# Nanobody interface review: a Streptomyces helix-turn-helix protein

The target is a helix-turn-helix domain-containing protein from Streptomyces.

Target sequence: MTEVARSPLGPAGNNVRRNIRRLREQRRWSYRDMEERLARAGRAIPVVALSAIDAGERHVDVDDLVALAAAFGLTPGELLEPPADCETCHGAPPPGFMCMECETSGGRNAPTSVRDMR

Starting nanobody, numbered sequentially along the chain: EVQLVESGGGLVQAGGSLRLSCVASGISANTNHMAWYRQPPGNERDWVATIVDEYTIYADSVKGRFTVSRDNAKNTLYLQMNSLEPEDTATYYCWDILRDIWGQGTLVTVSS

Predicted starting complex, target first:
């Protein structure tokens, strides 16, 4: 019993948040590294705001999304997609289940809550 | 290696227009993740615009006056500059964001 919904993001916003976190960690970038790269792409996002985005406390606007895509070398569409690189489920949990680590749903046929996975 | 060459700069009267070009050449050259910067005389480089595929964002000072476009067949990025003001006087650079490669720049002078 640990979740507290503060400014809840929808699925697209959560996809962006999780992709940003994963990509930053893969590349071993600090928030300061991200701030610098975003500023060079025209959208300086301060370290405090980047930390808030990672925590789900602040939303990513559309222009920020374009700059983030530029910084990571992706398209905006790729940042919106469900994370496929989850180490636990690899972006593909079993049908009817949701990955506890990345919260990606397997979808199809039978919606299953976290309680059902016990 | 990738090289960027800007062209199209020159002297223009205030209110006029210019179109700058940035040609990307070399193995694997493309213009998918690019930016335009400008450096006014005696000042730091200022961001002008960023393009990622078909999406663009602009500095507030140029919105509505400048437009970025691309010709993929020629690996060429364009900056159309309209309603030019003396404050737009600068050396304009294109920048390949991912490769961190800059062109040599093209000078734009806007006279009043």
């Amino acid at each position: 019993m640990t979740e507290v919904a503060r400014s809840p993001l929808g699925p697209a916003g959560n996809n962006v948040r999780r992709n940003i976190r994963r990509l930053r960690e893969q590349r071993r970038w600090s928030y300061r590294d991200m701030e610098e790269r975003l500023a060079r792409a025209g959208r300086a996002i301060p370290v405090v705001a980047l930390s808030a985005i990672d925590a789900g406390e602040r939303h990513v606007d559309v222009d920020d999304l374009v700059a983030l895509a530029a910084a990571f070398g992706l398209t905006p569409g790729e940042l919106l997609e469900p994370p496929a690189d989850c180490e636990t489920c690899h972006g593909a949990p079993p049908p009817g289940f949701m990955c506890m680590e990345c919260e990606t749903s397997g979808g199809r046929n039978a919606p299953t809550s976290v309680r059902d996975m016990r | 290696e990738v090289q960027l060459v800007e062209s199209g700069g020159g002297l223009v009267q205030a209110g006029g227009s210019l179109r700058l070009s940035c040609v990307a050449s070399g193995i694997s050259a493309n213009t998918n993740h690019m930016a335009w910067y400008r450096q006014p005389p005696g000042n730091e480089r200022d961001w002008v615009a960023t393009i990622v595929d078909e999406y663009t964002i602009y500095a507030d000072s140029v919105k509505g006056r400048f437009t970025v476009s691309r010709d993929n067949a020629k690996n060429t990025l364009y900056l159309q500059m309209n309603s030019l003001e003396p404050e737009d006087t600068a050396t304009y650079y294109c920048w390949d964001i991912l490769r961190d490669i800059w062109g040599q720049g093209t000078l734009v002078t806007v006279s009043s």

All structures and binding outcomes here are computed predictions, with no affinity measurements behind them.

## CDR2 and the target's Gly73–Pro76 stretch

The first candidate, p.Asp53Gln, is predicted to improve binding and becomes the template. In the binder's CDR2, Asp53 only grazes the target's loop residue Thr75, whereas Gln53 rests against it. The longer side chain plausibly gives better reach.

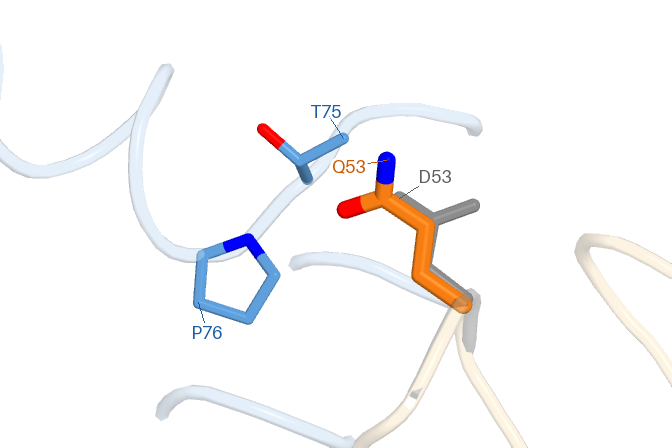
The p.Asp53Gln swap beside target Thr75 and Pro76, with the old side chain gray, the new one orange and target residues blue. Each close-up shows one of several predicted models, with close polar atoms joined by dashes; the text goes by what most predictions agree on, which may be fewer bonds.

With p.Val52Leu + p.Leu98Tyr, predicted affinity decreases sharply. In the template, CDR2 Val52 sits against target Val66 and Ala70, and CDR3 Leu98 covers target Gly73. Both swaps add bulk, but the model finds no reliable binding arrangement, and neither can be blamed alone.

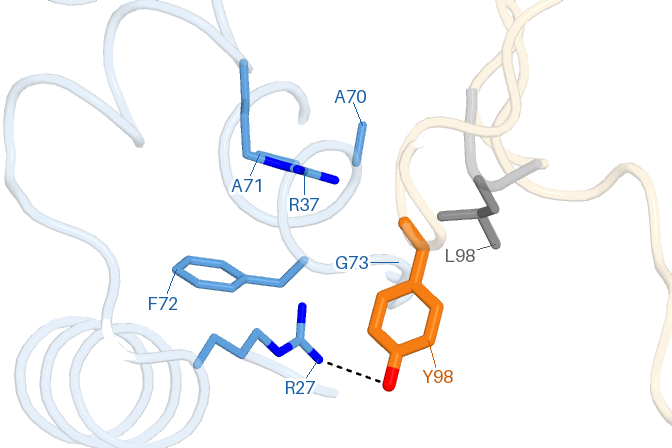
The p.Leu98Tyr swap near target Ala70, Ala71, Phe72 and Gly73.

The pair p.Ile57Val + p.Leu98Ile is far inferior by the score. The template's Ile57, in CDR2, meets target Arg43, Asp63 and Val66. Valine shortens that side chain, while isoleucine reshapes the one over Gly73. The complex cannot be placed with confidence, leaving the cause open.

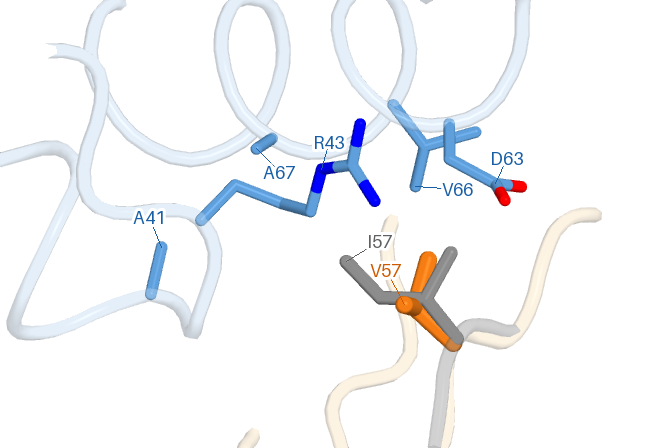
The p.Ile57Val swap, overlaid on the template's pose, near target Arg43, Asp63 and Val66.

The combination p.His33Phe + p.Tyr55Phe is predicted to be tolerated, without a gain that would change the template. In CDR1, His33 touches target Ala70 and Gly73 and hydrogen-bonds to the Leu74 backbone; Phe33 gives up that bond but lies against all three residues. In CDR2, Phe55 keeps the tyrosine's contacts with target Val66 and Pro76, suggesting the hydroxyl is dispensable. Elsewhere, binder Ile97 loses touch with Ala70.

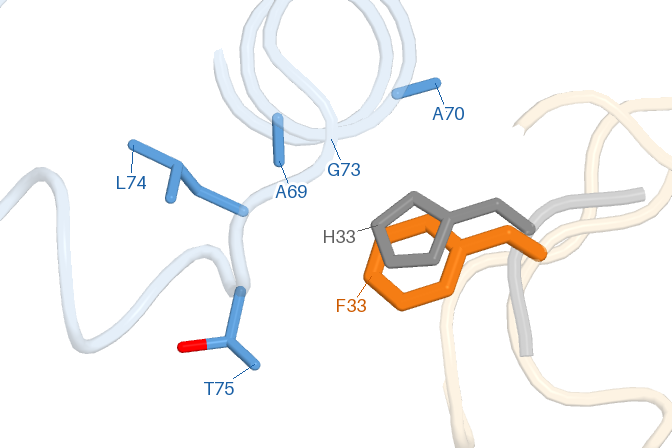
The p.His33Phe swap beside target Ala70, Gly73 and Leu74.

Predicted affinity is essentially unchanged by p.Gln53Glu, so Gln53 stays. Glutamate reaches target Thr75 just as glutamine does. Since it restores the starting negative charge at no evident cost, the earlier gain probably reflects length more than charge.

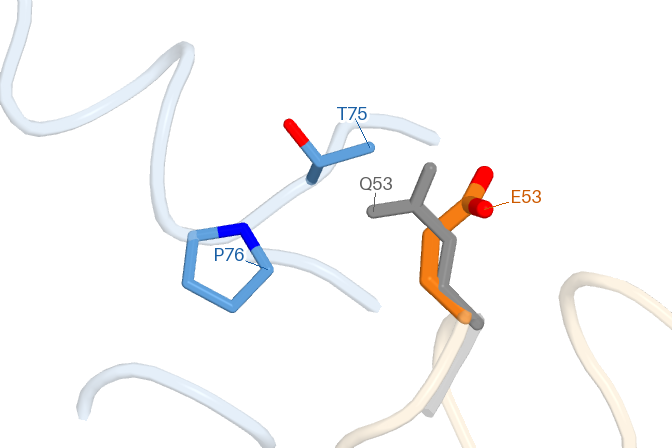
The p.Gln53Glu swap beside target Thr75 and Pro76.

## CDR3, CDR2 and the target's helices

The swap p.Ile97Phe is predicted to be severely damaging. The binder's Ile97, in CDR3, leans on the target's helical Ala70, and phenylalanine yields no dependable pose. A rigid ring may fit poorly where a branched aliphatic chain meets the helix.

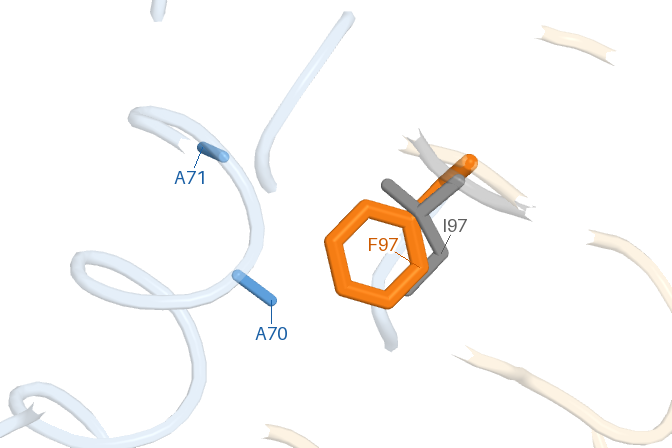
The p.Ile97Phe swap, overlaid on the template's pose, near target Ala70 and Ala71.

A candidate carrying p.Leu98Val is much less likely to bind, by the model, and its placement is uncertain. Target Gly73 has no side chain to offer, so binder Leu98 must reach the backbone itself. Valine may be too short to do so.

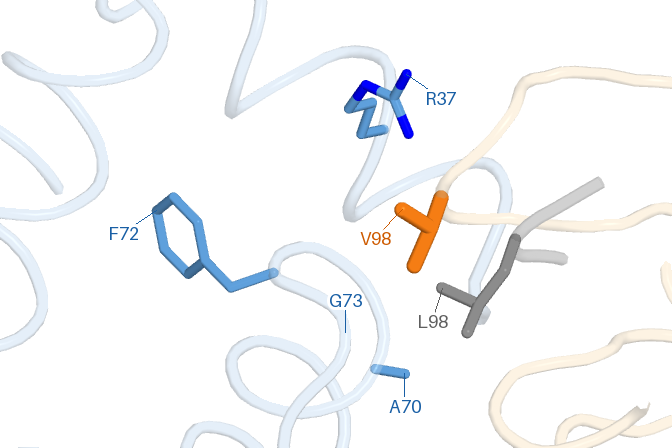
The p.Leu98Val swap near target Ala70, Phe72 and Gly73.

Together, p.Val52Asn + p.Ile57Asp are predicted to impair binding heavily, and no credible complex emerges. Both replace hydrophobic binder residues that touch target Val66 with polar ones, and Asp57 could also repel target Asp63. Either effect might contribute, but the pair does not separate them.

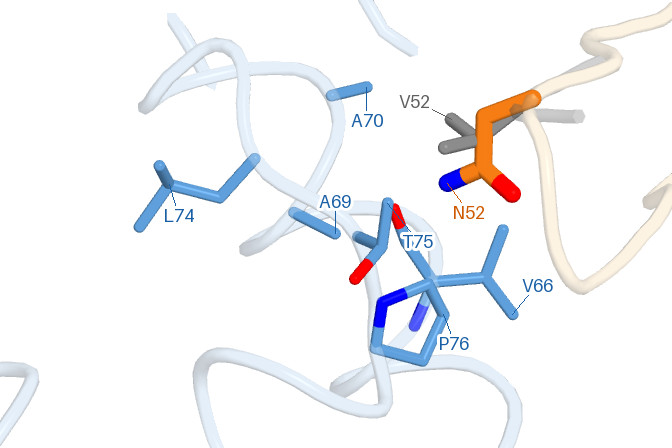
The p.Val52Asn swap, overlaid on the template's pose, near target Val66, Ala69 and Ala70.

For p.Asp100Gln, predicted affinity decreases steeply. The template's Asp100, in CDR3, forms a salt bridge with the target's helical Arg40. Glutamine can hydrogen-bond but has no charge, which may be why the model no longer settles on a pose.

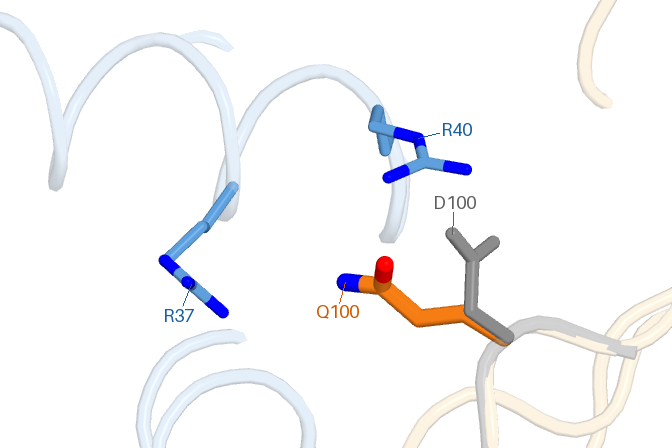
The p.Asp100Gln swap, overlaid on the template's pose, near target Arg37 and Arg40.

The p.Thr50Val candidate is markedly inferior by the score and has no trustworthy pose. In CDR2, Thr50 hydrogen-bonds to the backbone of target Ala41. Valine has nearly the same shape, with a methyl in place of the hydroxyl, so the lost bond is the likely cause.

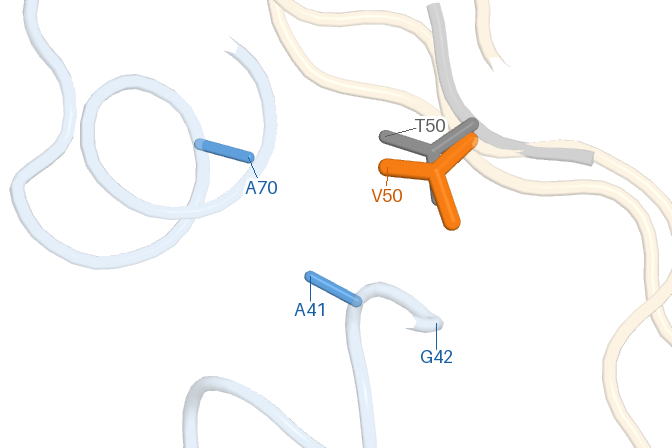
The p.Thr50Val swap, overlaid on the template's pose, near target Ala41 and Gly42.

## Around the target's Arg40, Val66 and Thr75

The pair p.His33Phe + p.Trp95Tyr is predicted to be advantageous, and both swaps enter the template. Phe33 again trades histidine's hydrogen bond for packing on target Leu74, while keeping Ala70 and Gly73. In CDR3, Tyr95 lies against target Arg40 as tryptophan does.

The neighbouring binder residues also adjust. Framework Tyr37 gains a hydrogen bond to the target's Ala39 backbone, and Thr50 now presses on Ala41. Ile97 loses its Ala70 contact in this comparison but hydrogen-bonds to Arg40 through its own backbone. The smaller ring at 95 may let this helix sit closer, although neither swap is tested alone.

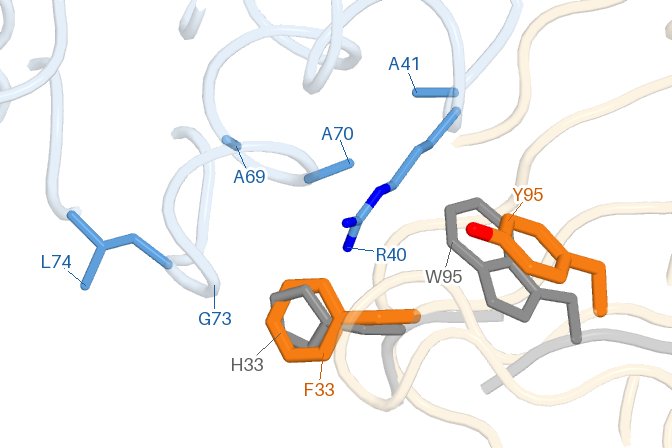
The p.His33Phe + p.Trp95Tyr swaps with target Arg40, Ala41, Ala70, Gly73 and Leu74.

Introducing p.Ile57Phe is predicted to impair binding greatly. Binder Ile57 fits among target Arg43, Asp63 and Val66, whereas the phenylalanine variant cannot be positioned reliably. Both residues are hydrophobic, so size or shape is the probable obstacle.

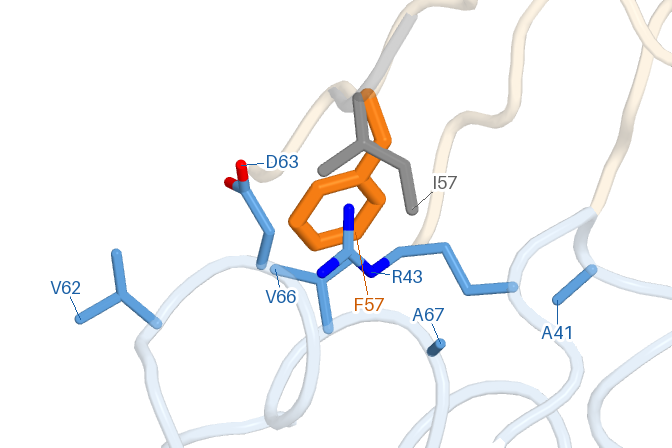
The p.Ile57Phe swap, overlaid on the template's pose, near target Arg43, Asp63 and Val66.

With p.Gln53Phe, predicted affinity increases, and Phe53 is carried into the template. The partner is still target Thr75. A broad ring may cover the threonine's methyl group better than a flexible polar chain does, though no new partner appears to explain the gain.

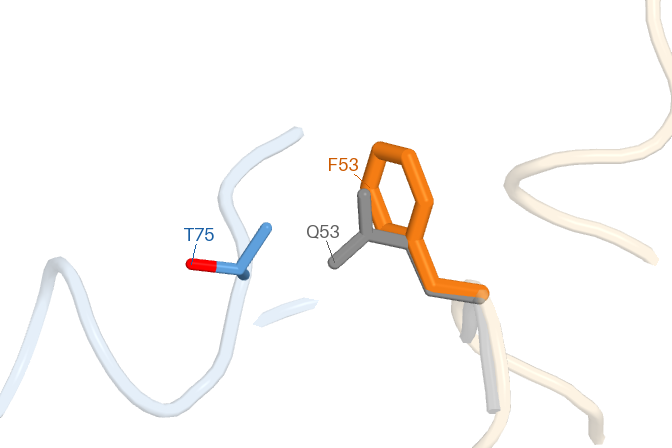
The p.Gln53Phe swap beside target Thr75.

## CDR3 and CDR2 at the target's Ala70 and Gly73

The candidate p.Ile97Val + p.Leu98Phe is inferior by the score. In the current template's model, Ile97 touches target Arg40, Ala41 and once again Ala70. Val97 keeps these contacts but lacks the backbone hydrogen bond to Arg40. Phe98 retains target Gly73 and adds Phe72, so the extra contact does not offset whatever the pair costs.

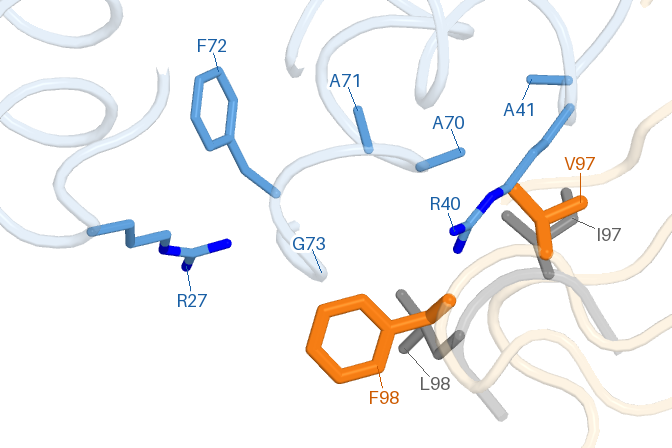
The p.Ile97Val + p.Leu98Phe swaps with target Arg40, Ala41, Ala70, Phe72 and Gly73.

Combining p.Phe53Leu + p.Leu98Ala makes the nanobody far less likely to bind, by the model, with no convincing pose. The swaps shrink the side chains facing target Thr75 and Gly73. The result fits a need for reach at binder position 98, but losing the ring at 53 may also matter.

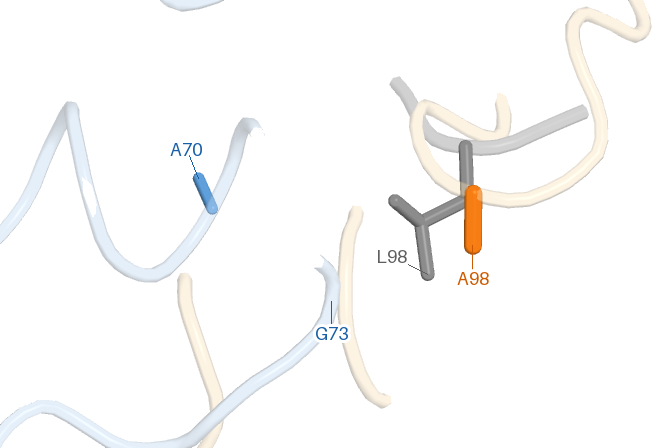
The p.Leu98Ala swap near target Ala70 and Gly73.

The swaps p.Tyr55Asn + p.Leu98Glu are predicted to be strongly damaging. Asn55 still meets target Val66 and Pro76, though a small amide offers these nonpolar residues less surface than tyrosine. Glu98 leaves Gly73 and only brushes target Arg40, without forming a salt bridge. Either change could account for the loss.

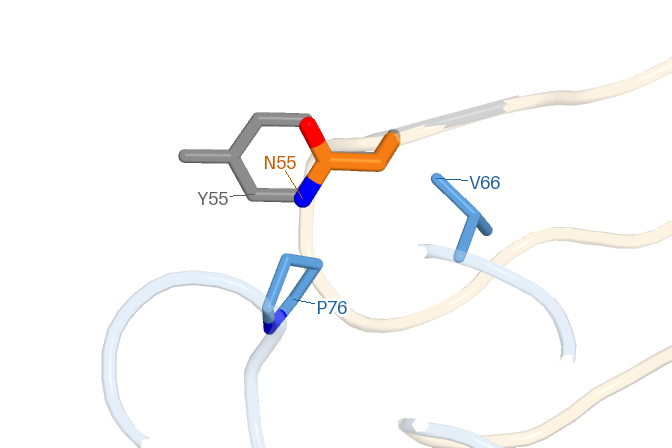
The p.Tyr55Asn swap beside target Val66 and Pro76.

Predicted affinity decreases substantially with p.Ile57Tyr, and the binding mode is unresolved. Tyrosine's hydroxyl could in principle engage target Arg43 or Asp63, yet the outcome resembles that of phenylalanine. The site beside Val66 appears to suit isoleucine's shape better than a ring.

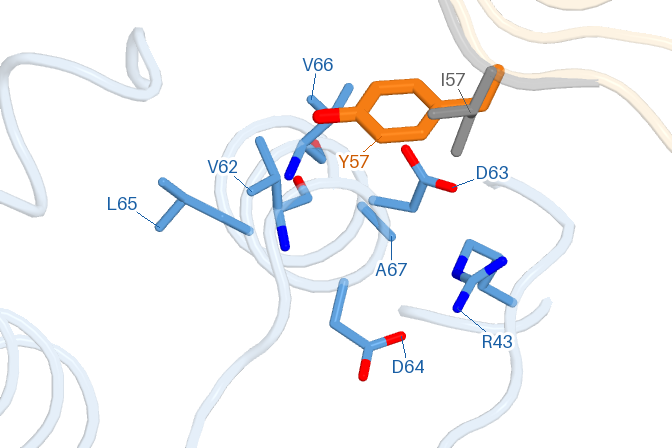
The p.Ile57Tyr swap, overlaid on the template's pose, near target Arg43, Asp63 and Val66.

By the score, p.Ile97Glu is greatly inferior, and the model offers no secure placement. Binder Ile97 spans target Arg40, Ala41 and Ala70. Although an arginine is nearby, putting a carboxylate against the alanines probably costs more than charge pairing could return.

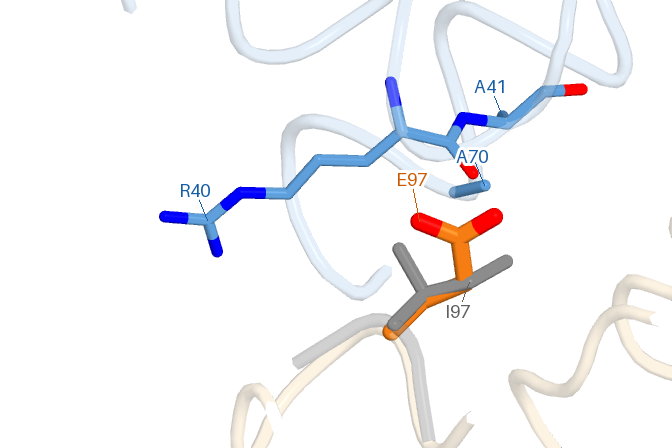
The p.Ile97Glu swap, overlaid on the template's pose, near target Arg40, Ala41 and Ala70.

On its own, p.Leu98Ile is predicted to be tolerated, leaving the outcome about level and Leu98 in place. Ile98 exchanges leucine's packing on target Gly73 for glancing contacts with Arg40, Ala70 and Gly73. Overall size may therefore matter more here than the exact contact. This also points toward Val57 as the problem in p.Ile57Val + p.Leu98Ile, although that pair sits on an earlier template.

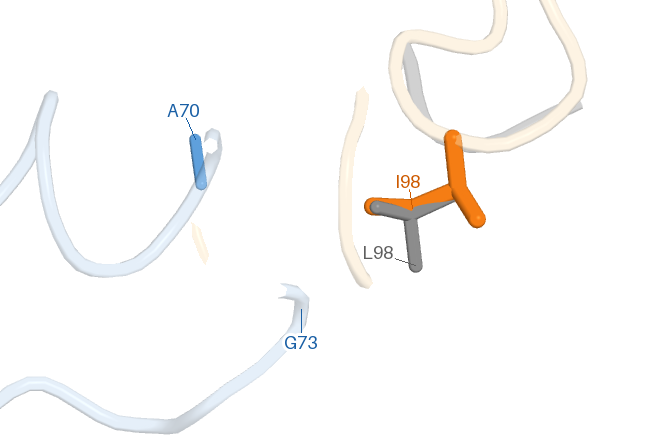
The p.Leu98Ile swap near target Ala70 and Gly73.

## The interface as a whole

The best design carries p.His33Phe + p.Asp53Phe + p.Trp95Tyr. It is far superior to the starting nanobody by the score, and its predicted interface is moderately confident.

Final sequence: EVQLVESGGGLVQAGGSLRLSCVASGISANTNFMAWYRQPPGNERDWVATIVFEYTIYADSVKGRFTVSRDNAKNTLYLQMNSLEPEDTATYYCYDILRDIWGQGTLVTVSS

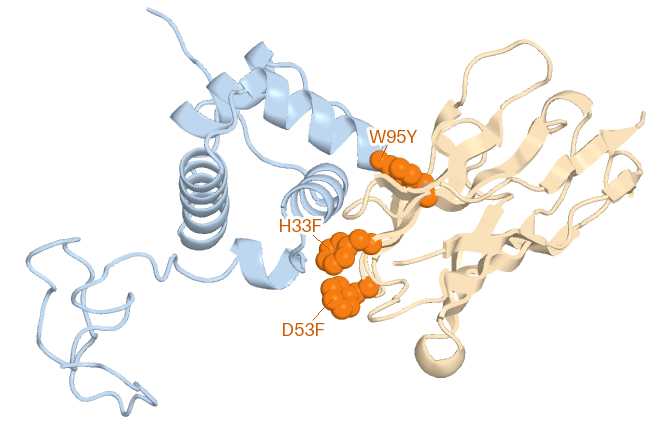
The final complex, with the target pale blue, the binder pale orange and side chains that differ from the start shown as orange spheres.

At the target's Ala39–Gly42 stretch, the predictions favor backbone hydrogen bonds supported by aromatic packing. Binder Tyr37 bonds to the Ala39 and Arg40 backbone, while Trp47 and Thr50 bond to that of Ala41. Tyr95 and the Ile97 backbone engage Arg40. Keep the hydroxyl at 50 and the aspartate at 100, although the final model shows Asp100 simply lying against Arg40 rather than in the earlier salt bridge.

Along the target's Asp63–Ala70 helix, the predictions favor branched aliphatic side chains: binder Val52, Ile57 and Ile97. Avoid rings at 57 and 97, and glutamate at 97. Evidence against other residues at 52, or smaller ones at 57 and 97, comes only from paired swaps.

At the target's Gly73–Pro76 stretch, the predictions favor aromatic cover from binder Phe33, Phe53 and Tyr55, with the clearest individual gain for a ring at 53. Binder position 98 appears to need an aliphatic residue as large as leucine or isoleucine. Avoid valine there, and treat alanine, glutamate and aromatics with caution, since each appears only in pairs predicted to impair binding.